Editing a nanobody against the chaperone NapD, one mutant at a time

The target is the chaperone NapD from Thalassobaculum; the sequence may be one domain of it.

Target sequence: MSAECHIASLLIQCRPTALEALAATIGAEPGVEVPITDPTGTLIAMLESPDQGTIADLAHRFTGLAGVLSCNLVFHGIDGEAGQPDPTALAGNGKAEGVDDERA

Starting nanobody, numbered sequentially along the chain: DVQLVESGGGLVQAGGSLGLSCAASGTLSNIINMGWYRQAPGKQREMVATSVSPDNLTYADSAKGRFTISRDNAKNTVYLQMNSLKPEDTAVYYCNYIDRIGRREFAIYWGQGTQVTVSS

Predicted structure:
Amino acid sequence: MSAECHIASLLIQCRPTALEALAATIGAEPGVEVPITDPTGTLIAMLESPDQGTIADLAHRFTGLAGVLSCNLVFHGIDGEAGQPDPTALAGNGKAEGVDDERA
Amino acid sequence: DVQLVESGGGLVQAGGSLGLSCAASGTLSNIINMGWYRQAPGKQREMVATSVSPDNLTYADSAKGRFTISRDNAKNTVYLQMNSLKPEDTAVYYCNYIDRIGRREFAIYWGQGTQVTVSS
Repeated sequence: MSAECHIASLLIQCRPTALEALAATIGAEPGVEVPITDPTGTLIAMLESPDQGTIADLAHRFTGLAGVLSCNLVFHGIDGEAGQPDPTALAGNGKAEGVDDERA
Repeated sequence: DVQLVESGGGLVQAGGSLGLSCAASGTLSNIINMGWYRQAPGKQREMVATSVSPDNLTYADSAKGRFTISRDNAKNTVYLQMNSLKPEDTAVYYCNYIDRIGRREFAIYWGQGTQVTVSS
């Protein structure tokens, strides 16, 4: 019985004219929220999934949406309730891109 | 209480170059993005370049090939080298930092802006 929950944040840069539509489309995906948008064409999507592969698939799909200039994983953590060790050891998921994900 | 301070703006002739810098003061938790935006009179503020990391950069089409963003994480400082400047690049340039301040919380900070004027 695994209750592992991956939590990820995607930083998405987009054309400002596409922002509203992108926020709606991205926020409609199961397990995805868009808590932050900025009129200059920035949005942050929060993803929760029991599977890191789903997070990668969503990031890939979002990169291909019309008006997206970039989509970057800027935080990846595992909920402490998932039976994982203290998250500080895993803060580096996505580190191949030079982005460090610190778990405290 | 985070403040961003831009510098390096000014007047330059078309074809010239300028280097901008932006430094942050105050307490930052985990900077996830640094960027440069610009706003010409009567236009919306637009992205010029952003940097998620030293090796993960995004440029607007208007900046590609002419502008270079770089960052010094130790100093919480972002730079924009602008070459081959055109009158269309005339704008107030703003730096922007995005800081992850909690597991689900983010803060967006803007500088006050620095004027870049490119004369023909």

Every structure, and every claim here about better or worse binding, comes from a model's prediction; none of it has been measured in a laboratory.

What happens if S53 in CDR2 becomes tryptophan while F106 in CDR3 becomes methionine? In the parent sequence, S53 has no steady contact with the target, whereas F106 lies against the target's S9, I36, I44 and M46.

Result: this mutant ranks worse, so the parent sequence stays. W53 finds no steady partner either, despite its size. M106 keeps only I44 from the group that F106 covered. A likely reason is that a flexible methionine replaces a broad aromatic ring on a mostly nonpolar patch, though the two edits were made together and can't be judged separately.

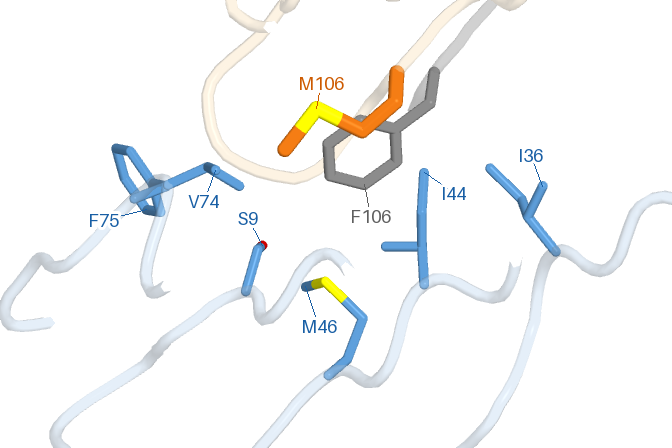
F to M at position 106, with the old side chain in gray, the new one in orange and target residues including S9, I36, I44 and M46 in blue. In every panel, a dashed line is a polar contact in that particular model; the text counts only contacts that most of the models share.

Can leucine serve at two positions at once, I to L at position 32 in CDR1 and R to L at position 103 in CDR3? I32 sits against the target's V74, and R103 makes only light contacts, among them F75 and D79.

Result: the pair ranks about the same as the parent sequence and isn't carried forward. L32 still rests on V74, as expected of a side chain so similar to isoleucine. L103 settles more firmly on F75, a sensible pairing of nonpolar groups, but the prediction gives no overall credit for it.

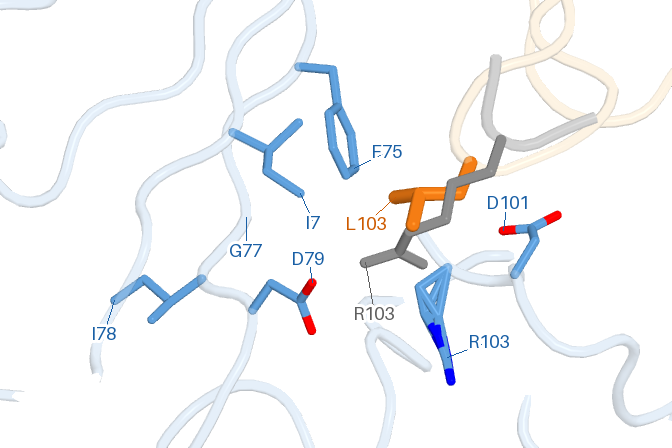
R to L at position 103, near target residues including I7, F75 and D79.

Does a larger aromatic side chain help at position 98 in CDR3? The edit is I to F. I98 only grazes the target's L11, T42 and I44.

Result: predicted binding is essentially unchanged, and the parent sequence remains. F98 turns those light touches into firm contacts with all three residues. Elsewhere, the binder's I32 gains contact with L11 and its T50 with Q13. The contacts alone would suggest an improvement, and they don't explain why none appears.

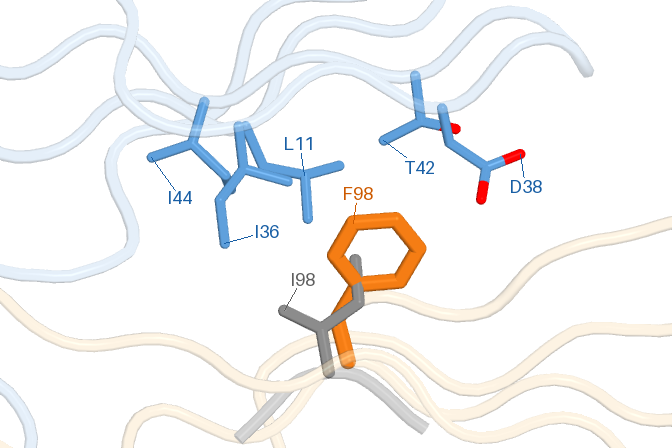
I to F at position 98, with target residues including L11, T42 and I44.

Now two CDR3 edits together: R to H at position 104 and I to L at position 108. R104 rests on the target's M46 and forms a salt bridge with E48, while I108 lightly touches I36 and D38. What does the exchange do?

Result: the mutant ranks better and becomes the new parent sequence. H104 keeps M46 but gives up the salt bridge. L108 now packs firmly on I36 and D38. The leucine's better hold on I36 may outweigh the lost charge pairing, but that is an inference, since neither edit was tried alone.

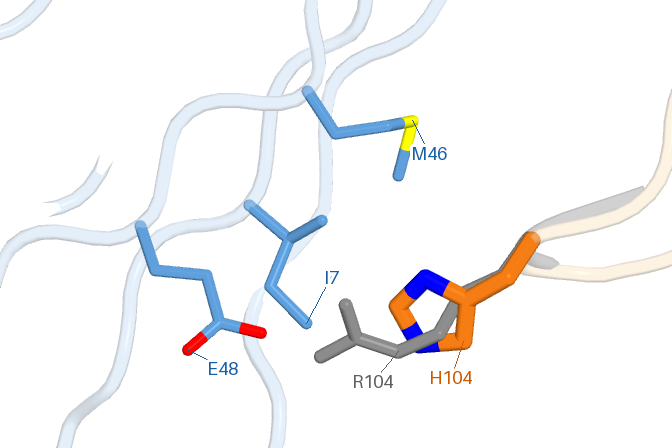
R to H at position 104, beside the target's I7, M46 and E48.

How does the parent sequence take two new aromatic residues, I to Y at position 32 and H to F at position 104? I32 still sits on the target's V74, and H104 on M46.

Result: this mutant comes out far behind in the prediction, and both edits are dropped. Yet neither position loses its contact. Y32 stays on V74 and its side chain adds a hydrogen bond to that residue's backbone; F104 keeps M46 and adds I7. The listed contacts don't explain so large a drop, and the pairing hides which edit is responsible.

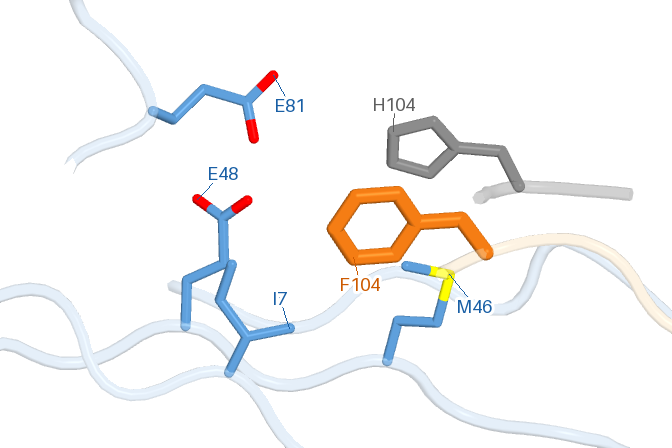
H to F at position 104, with target residues including I7, M46 and E48.

What if T58 in CDR2 becomes arginine and F106 becomes leucine? T58 packs on the target's S70 and hydrogen-bonds to it. F106 covers S9, I36, I44 and M46.

Result: the double mutant is less likely to bind, by the model, and the parent sequence stands. The nanobody is also predicted to sit differently on the target. R58 leaves S70 for L73, a nonpolar neighbor that offers its charge nothing. L106 touches P35, I36 and M46. Because the whole pose changes, the drop can't be pinned on either side chain.

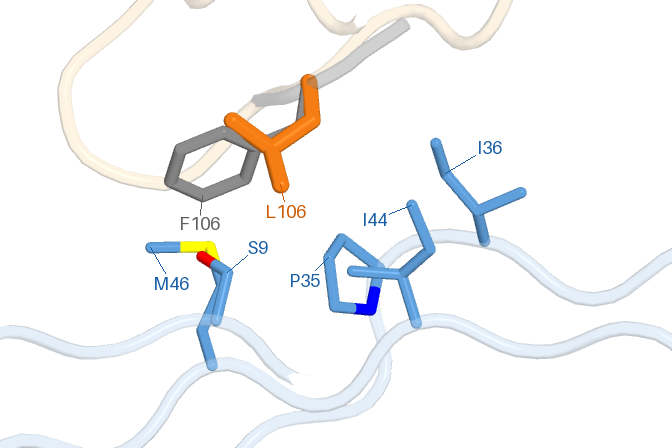
F to L at position 106, with the old binder laid onto the new pose and the target's S9, P35, I36, I44 and M46 shown.

Position 58 again, now alone: T to L. This trades a small side chain that can hydrogen-bond for a larger, nonpolar one. Is the hydrogen bond to the target's S70 worth more than greasy contact?

Result: the leucine mutant ranks better and is the new parent sequence. L58 gives up S70 and packs on Q13 and L69 instead. With only one edit, the gain belongs to it. The likely reason is that leucine pairs with the target's L69, a nonpolar contact that threonine wasn't making in the parent sequence.

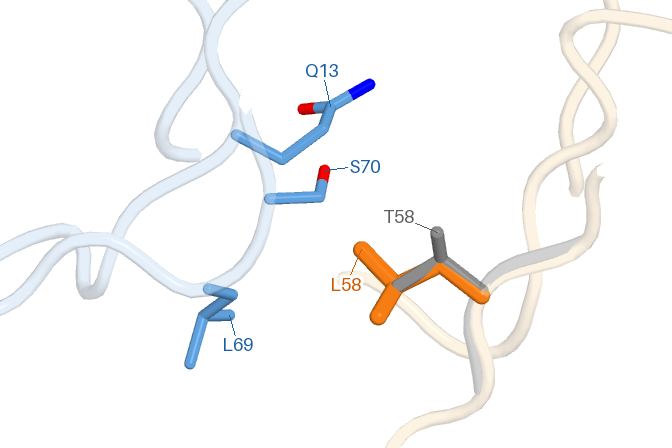
T to L at position 58, with the old binder laid onto the new pose and the target's Q13, L69 and S70 shown.

Can CDR3 accept R to S at position 100 along with L to Y at position 108? R100 lies on the target's F75, and L108 packs on D38.

Result: predicted binding is far weaker, and the model no longer settles on a reliable arrangement of the two proteins. The parent sequence is kept. With no trustworthy pose, there are no new contacts to compare. Serine is probably too small to cover F75 as arginine's long chain did, but the tyrosine at 108 could matter as much or more.

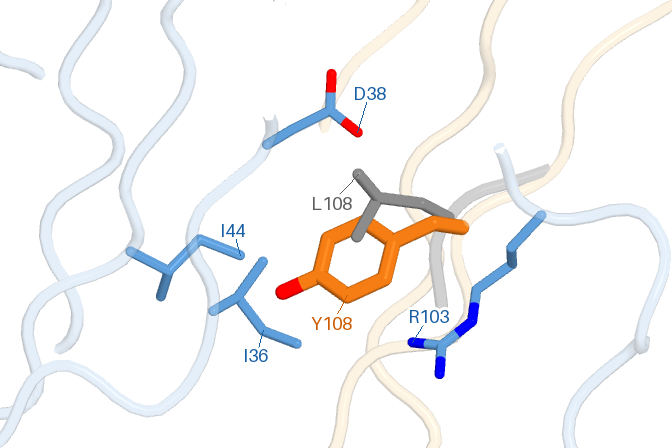
L to Y at position 108, laid onto the earlier design's pose near target residues including I36, D38 and I44.

Could two tyrosines pick up new ground, I to Y at position 101 and E to Y at position 105? Both are in CDR3. I101 only brushes the target's V99, and E105 has no steady contact.

Result: this mutant ranks level with the parent sequence, which stays in place. Y101 now packs on E97, and Y105 lightly touches P87, E97 and G98. So the edits do reach more of the target, but the prediction places no clear value on it. One possible reading is that these contacts are too peripheral to matter much.

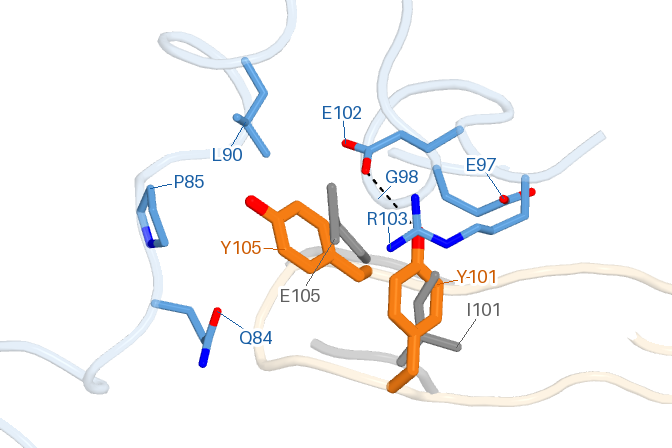
I to Y at position 101 and E to Y at position 105, with the old binder laid onto the new pose and target residues including E97 and G98 shown.

Next, R to M at position 100 and H to R at position 104. The second edit restores the arginine of the starting nanobody, now in a sequence that also carries L58 and L108. What do they do together?

Result: the mutant is more likely to bind, by the model, and becomes the parent sequence. M100 stays on the target's F75, as R100 did, but without a charge. R104 keeps M46 and regains the salt bridge with E48. Opposite charges at 104 and a nonpolar match at 100 both make sense, though the gain can't be divided between them.

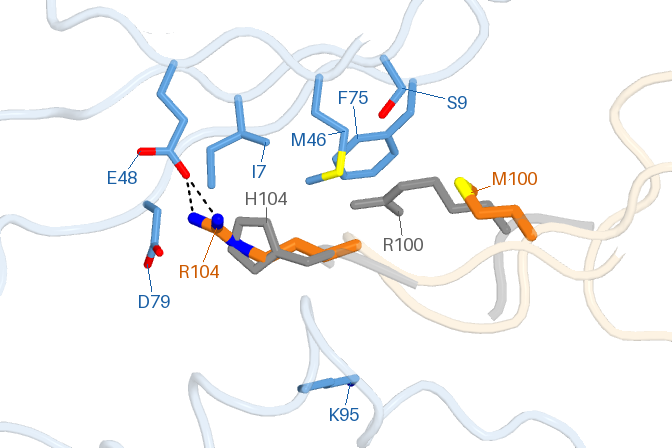
H to R at position 104 and R to M at position 100, with target residues including M46, E48 and F75.

Is isoleucine a fair substitute at two positions, L to I at 58 and F to I at 106? L58 packs on the target's Q13 and L69; F106 packs on I36 and I44.

Result: the pair ranks far worse and is not kept. I58 moves from Q13 and L69 to S70, while I106 still touches I36 and I44. Other contacts even appear: the binder's Y37 hydrogen-bonds to Q13 and T42, and its I98 packs on L11. The lost contact with L69 and the lost aromatic ring are both plausible causes, but they arrive together.

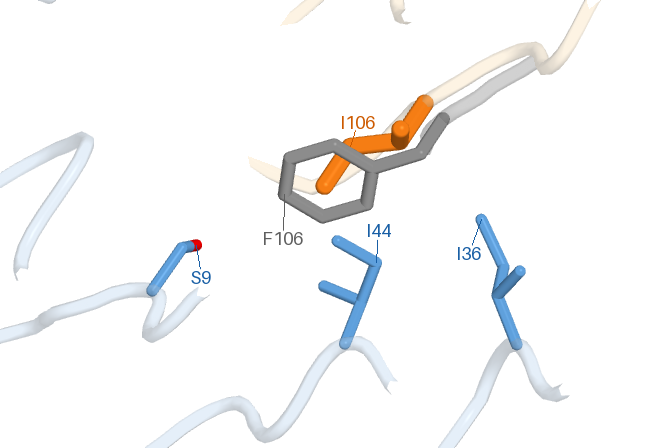
F to I at position 106, with the old binder laid onto the new pose and the target's S9, I36 and I44 shown.

What about swapping the two branched shapes around, I to L at position 32 and L to I at position 58?

Result: predicted binding drops sharply, and the parent sequence holds. L32 keeps its place on the target's V74. I58 keeps Q13 but trades L69 for S70. Farther off, R103 loses F75, even as Y37 gains a hydrogen bond to T42 and R104 a salt bridge with E33. The poorer match to L69 is a reasonable suspect, because I to L at 32 was part of an earlier neutral pair, but this isn't proof.

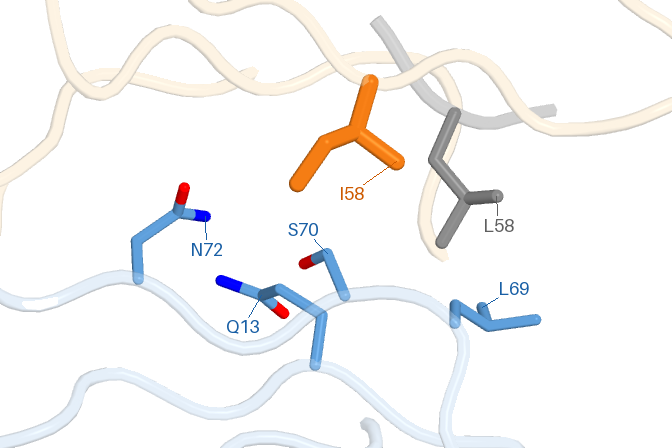
L to I at position 58, near the target's Q13, L69, S70 and N72.

Does negative charge suit this surface? The edits are I to E at position 32 and R to D at position 103. In the parent sequence, I32 rests on the target's V74 and R103 on F75.

Result: the mutant falls far behind, and the model offers no dependable pose, so nothing is carried forward. Placing acidic groups where the binder faces nonpolar V74 and F75 is expected to hurt, which fits the outcome. Which of the two does more harm remains unknown.

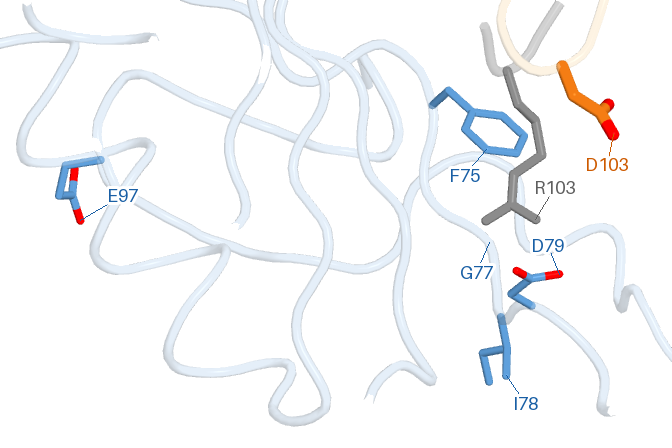
R to D at position 103, near target residues including F75, D79 and E97.

F to L at position 106 now comes by itself. Does a nonpolar side chain without the ring do the same job?

Result: it ranks far worse, and the parent sequence keeps F106. Here the loss is clearly tied to this one edit. L106 still packs on the target's I36 and I44, and Y37 even gains a hydrogen bond to T42, so the contact list doesn't account for the fall. The best inference is that the aromatic ring itself matters here, not just any greasy group.

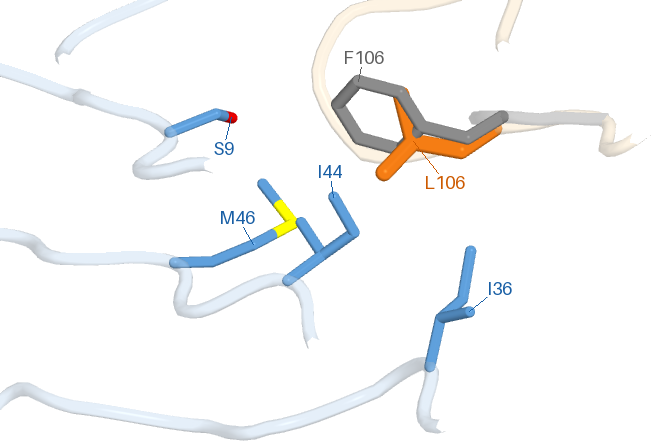
F to L at position 106, with the target's S9, I36, I44 and M46.

What if position 58 goes back from L to T while R104 becomes tyrosine?

Result: this mutant comes out behind, and the parent sequence remains. T58 regains its hydrogen bond to the target's S70 and touches L69, but loses Q13. Y104 packs on I7 and M46 and replaces the salt bridge to E48 with a hydrogen bond. Y37 also gains hydrogen bonds to Q13 and T42, and I98 packs on L11. Extra polar contacts evidently don't compensate; a neutral tyrosine can't offer E48 arginine's charge, but the shares of the two edits stay unresolved.

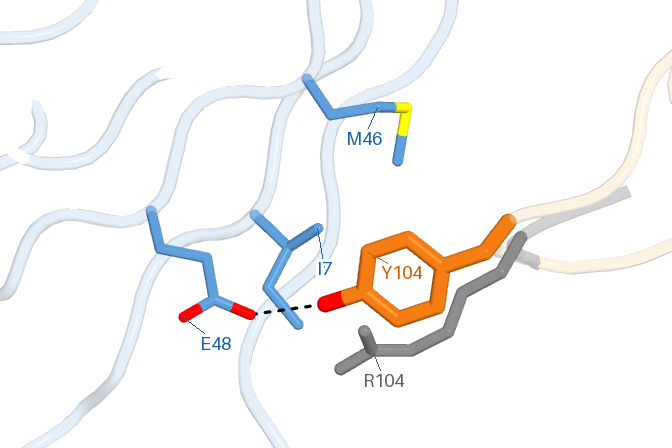
R to Y at position 104, with the old binder laid onto the new pose and the target's I7, M46 and E48 shown.

Would an aromatic side chain at position 100 stack well against the target's F75? The only edit is M to Y.

Result: the tyrosine mutant ranks worse and is set aside. Y100 has no steady contact with the target at all, and the neighboring R103 loses its hold on F75 too. Tyrosine is bulkier and more rigid than methionine, so it may simply not fit where the flexible side chain did.

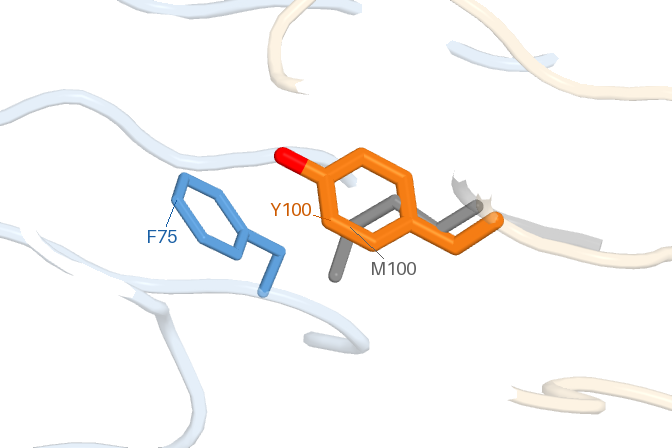
M to Y at position 100, beside the target's F75.

Can CDR2 carry larger groups, T to Y at position 50 and V to R at position 52? T50 barely meets the target's Q13, and V52 packs on N72.

Result: the prediction is much poorer for this pair, and the parent sequence is unchanged. On paper the contacts improve: Y50 packs on Q13 and hydrogen-bonds to S70, while R52 stays on N72. They don't explain the loss. Two much bulkier side chains may cost more in fit than they earn, but that is only a guess, and the edits aren't separated.

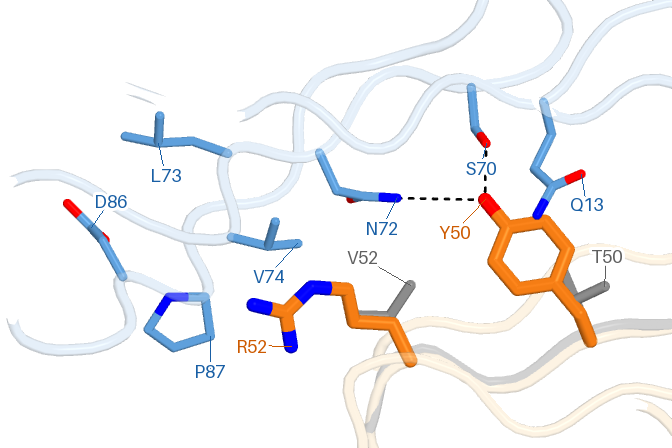
V to R at position 52 and T to Y at position 50, with the old binder laid onto the new pose and target residues including Q13, S70 and N72 shown.

Does R103 need its charge? R to V at position 103 removes it and shortens the side chain.

Result: the outcome is about even, and the parent sequence keeps its arginine. V103 still packs on the target's F75. That one contact can apparently be made by a long charged side chain or a small nonpolar one, with little predicted difference.

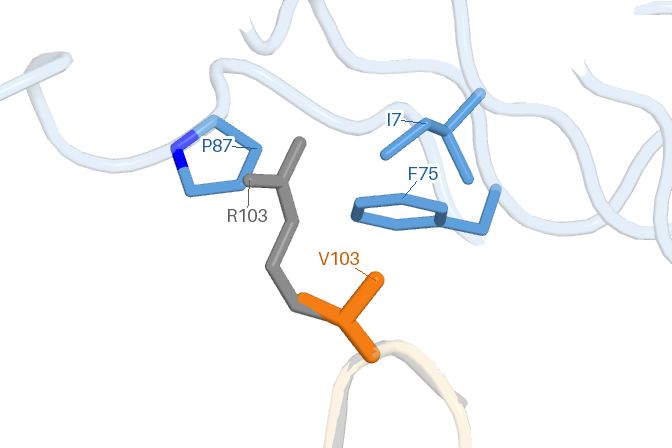
R to V at position 103, with the old binder laid onto the new pose and the target's I7, F75 and P87 shown.

The same R to V at position 103 is now joined by F to W at position 106. Does an even larger ring system do more?

Result: the double mutant neither gains nor loses noticeably, so the parent sequence stays. V103 packs on the target's I7 and F75. W106 reaches P35, I36, I44 and M46, more than F106 does. Tryptophan keeps the aromatic character, which may be why it is tolerated, but its wider reach brings no predicted advantage.

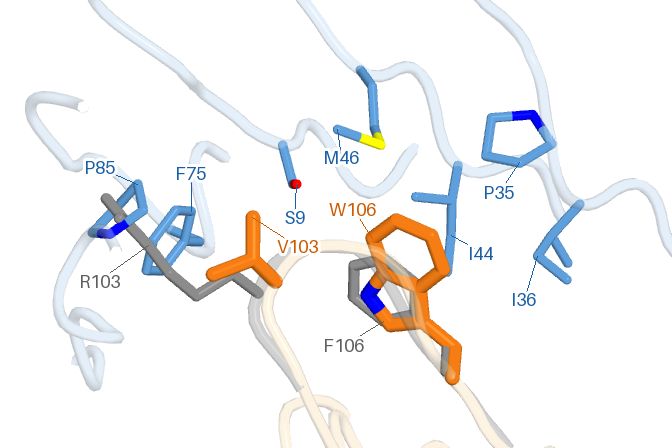
R to V at position 103 and F to W at position 106, with the old binder laid onto the new pose and target residues including I36, I44, M46 and F75 shown.

The best design overall is therefore the parent sequence that emerged with M100 and R104. It differs from the starting nanobody by T to L at position 58, R to M at position 100 and I to L at position 108, and it ranks far better in the prediction.

Final nanobody: DVQLVESGGGLVQAGGSLGLSCAASGTLSNIINMGWYRQAPGKQREMVATSVSPDNLLYADSAKGRFTISRDNAKNTVYLQMNSLKPEDTAVYYCNYIDMIGRREFALYWGQGTQVTVSS

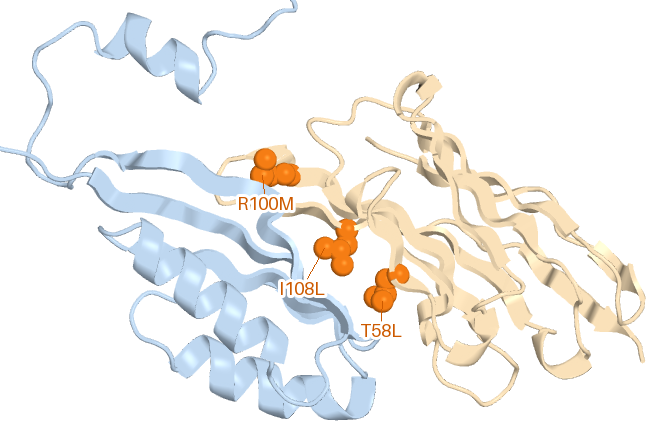
The whole final complex, with the target in pale blue, the binder in pale orange and the side chains that differ from the start as orange spheres.

What does this target want from a binder? The predictions favor nonpolar side chains matched closely to its nonpolar residues, plus one well-placed positive charge. Position 106 wants an aromatic ring over I36 and I44: leucine alone is far worse, while tryptophan, tried with a second edit, holds level. Position 58 wants leucine, reaching Q13 and L69. Threonine is weaker there, and the mutants with isoleucine or arginine also fall behind, though always with a second edit.

At position 100, methionine suits F75 and tyrosine does not; serine appeared only in a failed pair. At 108, leucine on I36 and D38 belongs to a winning pair, and tyrosine to a losing one. Arginine at 104 can join M46 contact to a salt bridge with E48, and it is part of the best design, but histidine also appeared in an improved mutant, so the charge looks helpful rather than essential.

Position 32 favors a plain nonpolar side chain against V74, with the tyrosine and glutamate mutants both far worse in pairs. Position 103 is forgiving: arginine, leucine and valine fare alike, while aspartate came in a pair that failed. Large residues at 50 and 52 together are best avoided. N33, Y37, R45, N56 and W110 also touch the target, but no edit tested them.

Finally, counting contacts is a poor guide here. Several mutants gained hydrogen bonds or packing and still ranked worse, so a new contact is worth keeping only if the prediction as a whole improves.